Mutations in a minibinder designed against probable nicotinate-nucleotide adenylyltransferase

The target is a probable nicotinate-nucleotide adenylyltransferase.

Target sequence: MQTVNQTATKVLTETVTAIPHRRVGILGGTFNPPHLGHLIMAQQVGDQLGLDEVRFMPDAQPPHVDEKKTIAVEDRANMVQEAIVDNPLFRLETAEIERGGKSYTYETMKFLKAKHPDTQYYFIIGGDMVDYLHTWYHIDELVKLVTFVGIKRTGYPTTSQYPVIWVDAPLIDISSTQIRQKISHGHSVRYLVPEAVAAYIKEHHLYEQND

Starting binder sequence: SEERLHRALFDVAEGLWKYRKSKGEADDSEFEQIKMFDSQQLIDYSFVPFNKITGLGLTYSSFLRLLAEYLQ

Predicted complex (target, then binder):
């Protein structure tokens, strides 16, 4: 019994020492614009899992291609930076911006894991997206590179064919599309985005045309 | 061994799950998830309900130390 306990303690200590000491959340998205829903999700996951940081990872190309209305990736990244600058838990992750083009999460996380083999990645998704994990490019390999974290939703089952850590957090029904529409109609986005993001949007005249 | 550690971590996660299930806060689908977890994921899973149930607000490092003492 004591020998087993000493062995378990030694292995746990060696696991912690040999396994990456950095535990890093990843919140992927277009962030067009970033909003309080993103921030709430990232904060709750980071706090409840005791992560060292949570990185906001903007994609390089939004799925819509509107040459006359395309928001520059630099503006999306800058708005994320404005949203997170006051929070020591949050960082900007530029991997998809630097790689350019359409990114599959598997390819991005393979790149990041190769670059930072001592880091454990926790990929944060809304609970509604967990049911679609089976459609993700190379999902069977991706689950070996990251731990998925789903936001639990009261009244919904926490089920998946893949290993998912579930976190209780307010799932706030805020969308970037609704925010863009409000701005184009001259409506306030107070308490939908951080004030610094709202200021950035106004200063750079973003979203002033109707979708 | 790594297998013995994984089994011990699984027993911890299962115990926390059983307690939560008795309170109506967990179900069998959550247990099917626990069965899929590797050792690190078992630790990550257990950390969340442990802090919720106890209210201790342990840091991750403090939880690892407590877990190591428990498994002795």

All structures and effects on binding described here are a prediction model's estimates, presumably reasonable but never measured.

1. The first candidate carries Ser29Asn/Ile43Lys/Tyr60Trp, and predicted affinity falls sharply from that of the starting design, which remains the running best. Originally, binder Ser29 grazes target Thr158 and Thr159, Ile43 brushes target Leu12, and Tyr60 rests against target Arg23. The model cannot place the mutant reliably. A new charge near leucine or a bulkier ring could be responsible, but the effects cannot be separated.

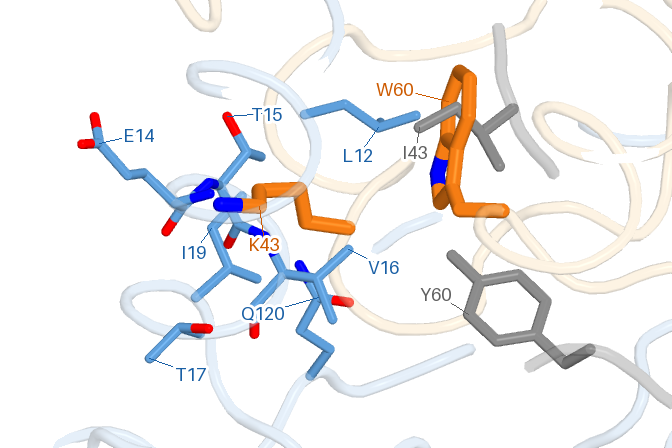
Tyr60Trp and Ile43Lys overlaid on the earlier pose near target Leu12, Val16 and Gln120, with old side chains gray, new ones orange and target residues blue. The close-ups each come from a single predicted structure, whose polar contacts are dashed; a bond that most other predictions lack is treated as absent in the text.

2. Gln40Ser makes the binder much less likely to bind, by the model, and is discarded. Gln40, in the binder's third helix, lies against target Gln120, whereas the serine candidate has no dependable placement. Serine is also polar but probably too short to reach this partner.

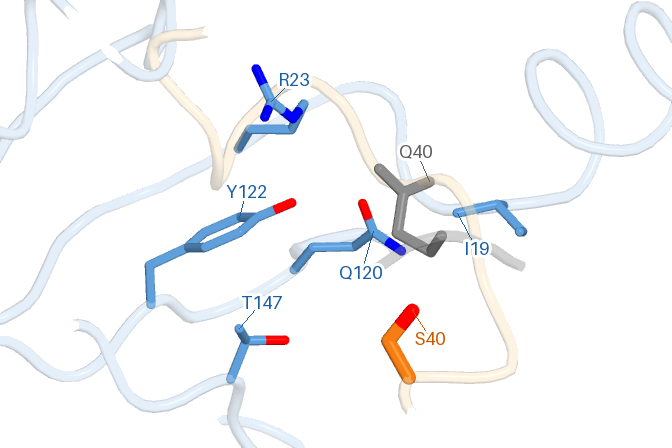
Gln40Ser overlaid on the earlier pose near target Gln120, Tyr122 and Thr147.

3. With Arg4Glu/Phe47His/Ser62Asp, predicted affinity decreases greatly, and the running best is unchanged. Binder Arg4 touches target Val4, Phe47 covers target Leu49 and Gly50, and Ser62 has no lasting partner. The mutant's position is uncertain. Histidine may suit the nonpolar patch less well than phenylalanine, although no single mutation can be blamed.

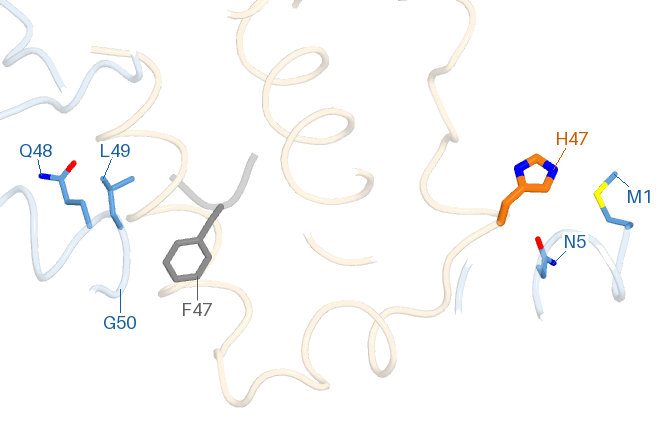
Phe47His overlaid on the earlier pose near target Gln48, Leu49 and Gly50.

4. The Met36Trp candidate is predicted to bind far worse and is set aside. Met36, in the binder's second helix, lies along the target loop at Gln161, Tyr162 and Pro163. With tryptophan, no convincing complex emerges, perhaps because a large rigid ring cannot follow the loop as a flexible methionine can.

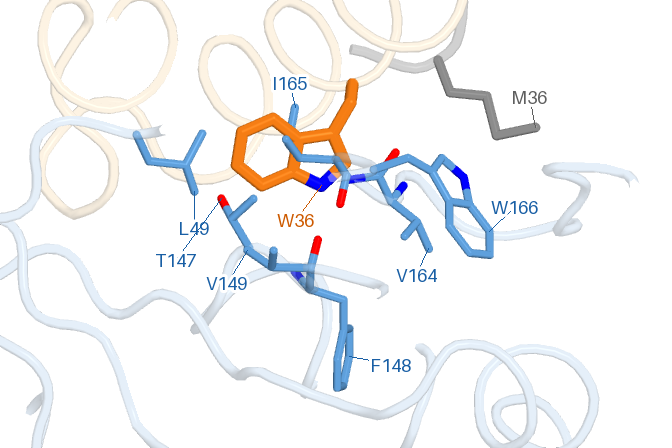
Met36Trp overlaid on the earlier pose near target Thr147, Val164, Ile165 and Trp166.

5. Predicted affinity falls with Asp44Ile/Val48Ile/Gln72Met, so the starting design stays. Binder Asp44 forms a salt bridge with target Arg23 and a hydrogen bond to Tyr122, while also touching Ile165. Ile44 offers only nonpolar contact, with target Leu49 and Ile165. Binder residue 48 shifts from target Gln48 to Leu49, and Met72 leans on target Asn5 in place of a backbone hydrogen bond. Binder Gln40 gains a hydrogen bond to target Gln120. Losing the aspartate's polar interactions is a plausible, though unisolated, cause of the decline.

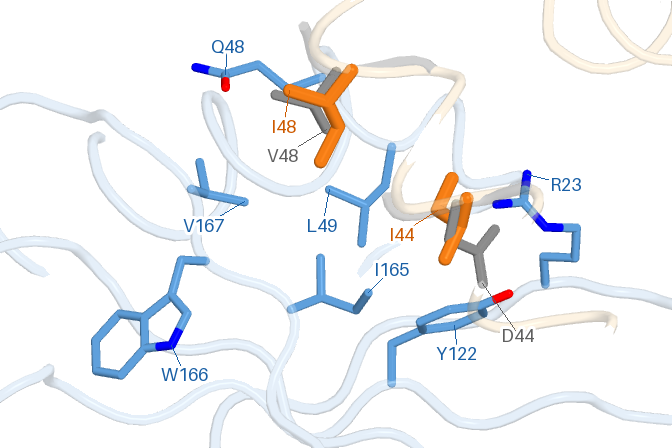
Asp44Ile and Val48Ile with target Arg23, Gln48, Leu49, Tyr122 and Ile165.

6. Gln72Glu leaves predicted affinity essentially unchanged and is not adopted. The binder's terminal glutamine has a backbone hydrogen bond with target Asn5, while the glutamate holds no consistent contact. That bond therefore seems to contribute little.

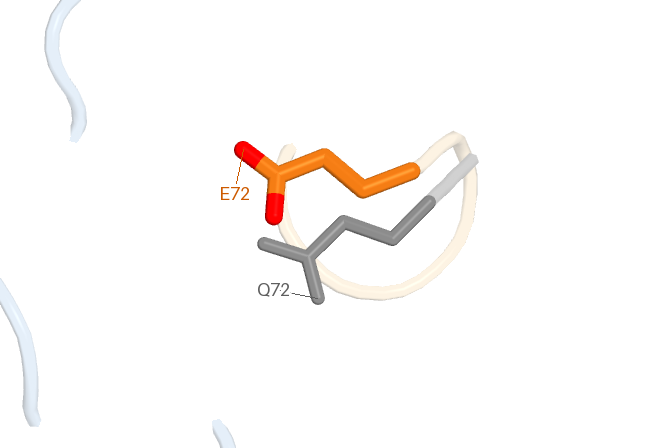
Gln72Glu with the old binder overlaid on the new pose and no target residue near enough to show.

7. With Tyr60Phe, predicted affinity rises, and this candidate becomes the running best. Both rings, on the binder's fourth helix, rest against target Arg23, and binder Leu67 now also meets target Leu12. Removing a hydroxyl with no evident hydrogen-bond partner on the target may let the helix settle more closely.

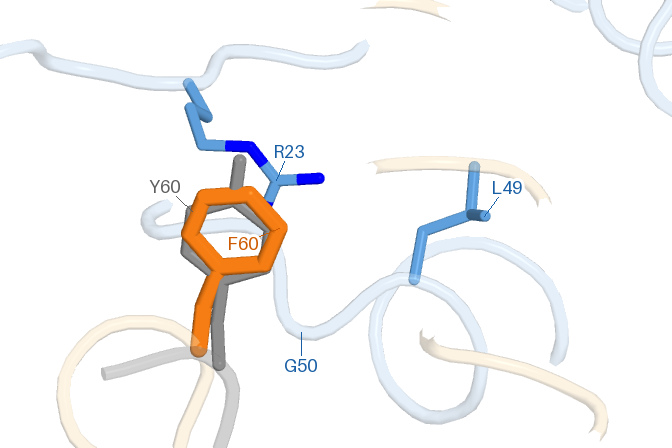
Tyr60Phe with target Arg23, Leu49 and Gly50.

8. Gln40Leu brings a steep decrease in predicted affinity and is dropped. In the running best, binder Gln40 both touches target Gln120 and hydrogen-bonds to it, but the leucine candidate cannot be positioned with confidence. Since short, polar serine and nonpolar leucine both fare badly, the site appears to need reach and hydrogen bonding together.

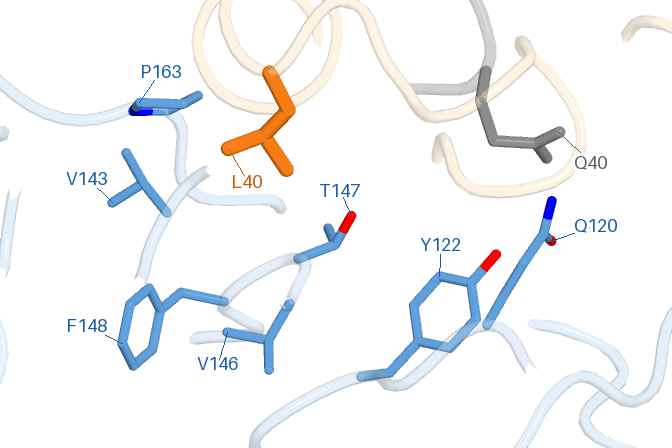
Gln40Leu overlaid on the earlier pose near target Gln120, Tyr122 and Pro163.

9. The Arg4Phe/Met36Asn/Asp44Leu candidate is far less likely to bind, by the model, and the running best stands. The mutations replace the binder's partners for target Val4, for the Gln161 to Pro163 loop, and for Arg23, Tyr122 and Ile165. No trustworthy arrangement results. Asparagine offers less nonpolar surface than methionine and leucine cannot form a salt bridge, but their shares in the loss are unknown.

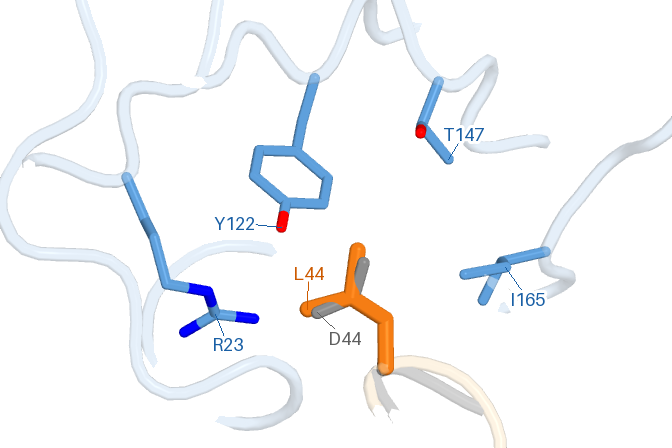
Asp44Leu overlaid on the earlier pose near target Arg23, Tyr122 and Ile165.

10. Predicted affinity decreases with Leu64Phe, which is not kept. On the binder's fourth helix, leucine and phenylalanine both contact target Val16, so the contacts do not explain the difference. The ring may simply fit less comfortably between the helices.

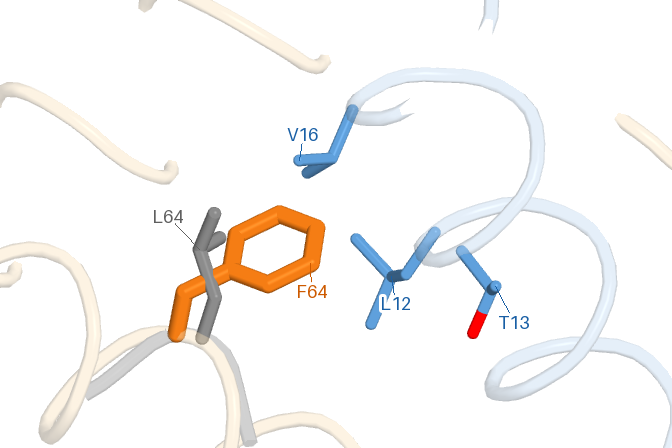
Leu64Phe with target Leu12, Thr13 and Val16.

11. Asp44Asn is predicted to bind much worse and is rejected. Asparagine keeps the aspartate's size and can still hydrogen-bond, but it lacks the charge that pairs with target Arg23, and the model finds no settled complex. This suggests that the charge matters. It is not strictly required for a modelled complex, however, since the candidate containing Ile44 retains one, possibly helped by nonpolar contact with target Leu49 and Ile165.

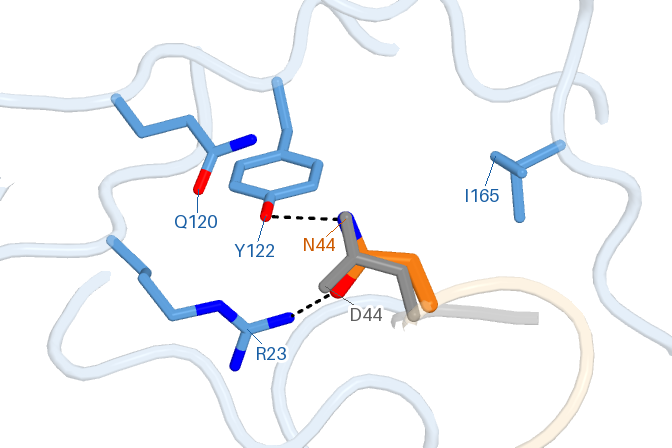
Asp44Asn with target Arg23, Gln120, Tyr122 and Ile165.

12. For Arg4Tyr/Gln33His/Met36Tyr, predicted affinity falls a long way, leaving the running best in place. Besides replacing the partner of target Val4, these mutations alter both main contacts of the binder's second helix. Gln33 hydrogen-bonds to the backbone of target Ser160, Tyr162 and Val164, and Met36 lies along the same loop. The mutant's placement is unresolved. Histidine may not reproduce those bonds, and tyrosine may share tryptophan's difficulty at position 36, but neither is tested alone.

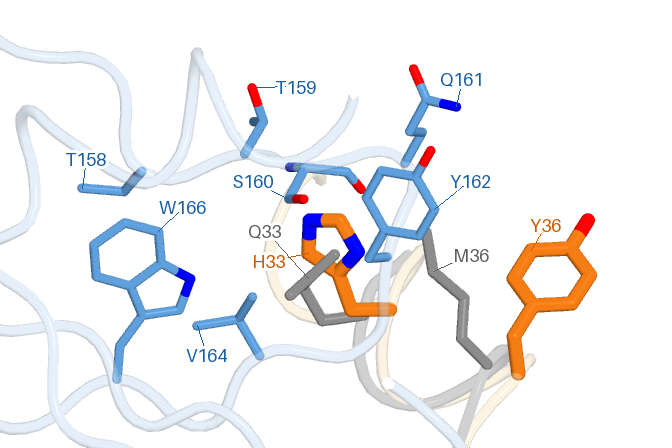
Gln33His and Met36Tyr overlaid on the earlier pose near target Ser160, Gln161, Tyr162 and Val164.

13. Val48Ile, now on its own, increases predicted affinity and gives a new running best. Valine, in the binder's third helix, only skims target Gln48 and Leu49, whereas isoleucine sits firmly against both. The extra carbon probably fills a small gap, outweighing a lost contact between binder Asp44 and target Ile165. The decline in candidate 5 thus more likely comes from its other mutations.

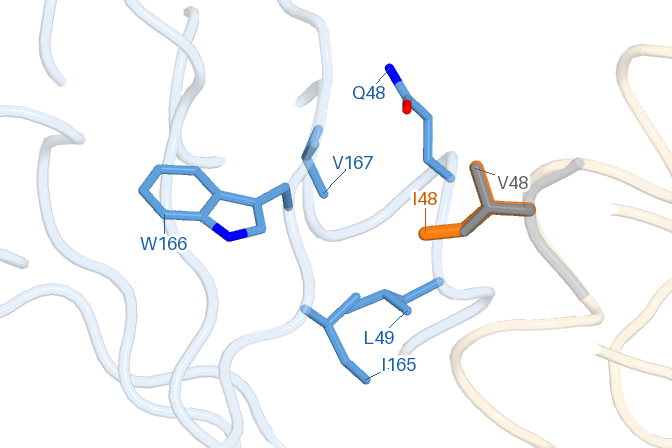
Val48Ile with target Gln48, Leu49 and Ile165.

14. The Ser61Glu candidate is predicted to bind about as well as the running best and is not carried forward. Binder Ser61 has no persistent target contact, and glutamate only brushes target Val16. Binder Ala68 loses its backbone hydrogen bond to target Thr9, and Leu71 its contact with target Ala8, at little apparent cost.

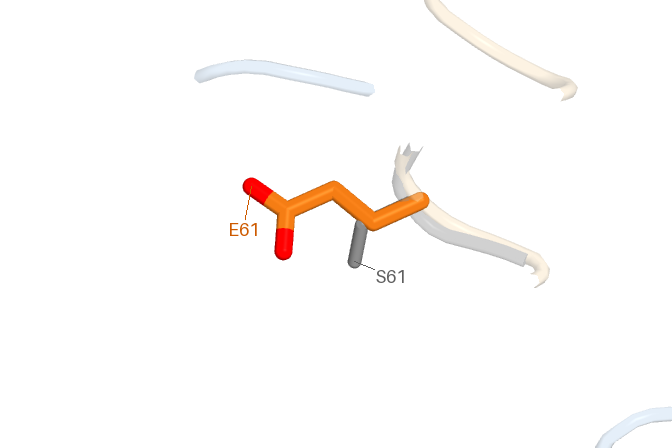
Ser61Glu, with no target residue near enough to show.

15. Predicted affinity holds steady with Arg4Glu alone, and the running best stays. In the binder's first helix, arginine touches target Val4, while glutamate instead contacts and hydrogen-bonds to target Asn5. The same Ala68 and Leu71 contacts disappear as in candidate 14. Position 4 seems to tolerate charge reversal, which points toward the other mutations as the problem in candidate 3.

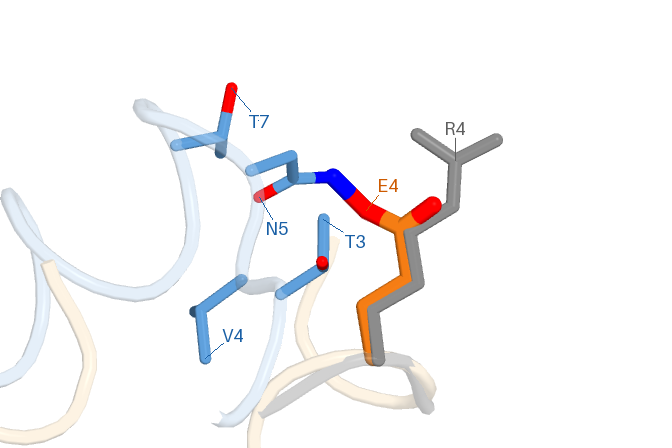
Arg4Glu with target Thr3, Val4, Asn5 and Thr7.

16. With Arg4Glu/Phe37Tyr/Pro49Gln, predicted affinity rises, and the candidate becomes the running best. Tyr37, in a binder loop, keeps phenylalanine's contacts with target Pro163, Val164 and Ile165 and adds a hydrogen bond to the Val164 backbone. Glu4 touches target Val4 as arginine does, and neither proline nor glutamine at binder position 49 engages the target steadily. Elsewhere, binder Asp44 gains contact with target Leu49 and Ile165, and binder Lys52 approaches the like-charged target Lys152. Binder Ser29, Ile48 and Arg65 lose contacts with target Thr158, Gln48 and Val16, respectively. The tyrosine's new bond is an attractive explanation, but removing a helical proline could also help, and neither is isolated.

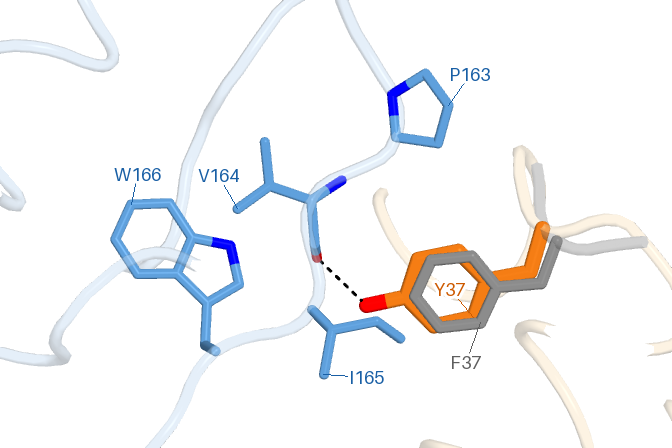
Phe37Tyr with target Pro163, Val164, Ile165 and Trp166.

This last candidate is the overall best. It carries Arg4Glu/Phe37Tyr/Val48Ile/Pro49Gln/Tyr60Phe, has a confidently modelled interface, and is predicted to bind far better than the starting design.

Final binder sequence: SEEELHRALFDVAEGLWKYRKSKGEADDSEFEQIKMYDSQQLIDYSFIQFNKITGLGLTFSSFLRLLAEYLQ

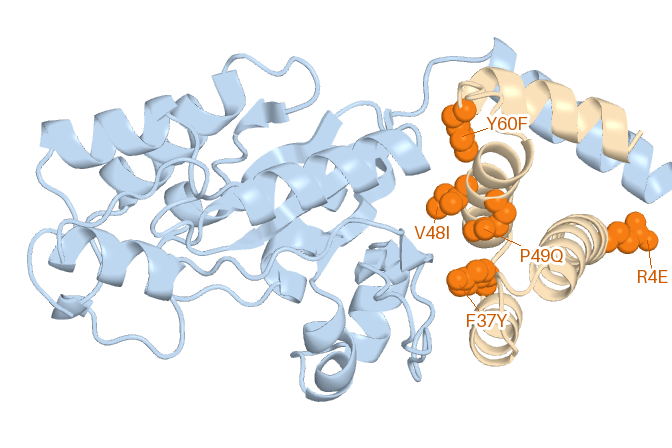
The final complex, with the target pale blue, the binder pale orange and side chains that differ from the start as orange spheres.

The predictions favor a binder that combines precise polar contacts with closely fitted nonpolar ones. They favor aspartate at binder position 44, paired with target Arg23 and Tyr122, and glutamine at 40, facing target Gln120. Along target Ser160 to Ile165, the best design uses Gln33 for backbone hydrogen bonds, a flexible Met36, and an aromatic Tyr37 whose hydroxyl can find a partner. Nonpolar side chains serve elsewhere: Phe47 and Ile48 against target Leu49, Phe60 against target Arg23, and Leu64 against target Val16. The support for Gln33, Tyr37 and Phe47 is less direct, since these positions change only in combination.

The predictions argue against neutralizing Asp44, shortening Gln40 or making it nonpolar, and placing large rings at 36 or 64. Peripheral binder positions 4, 61 and 72 each accept glutamate with little predicted effect.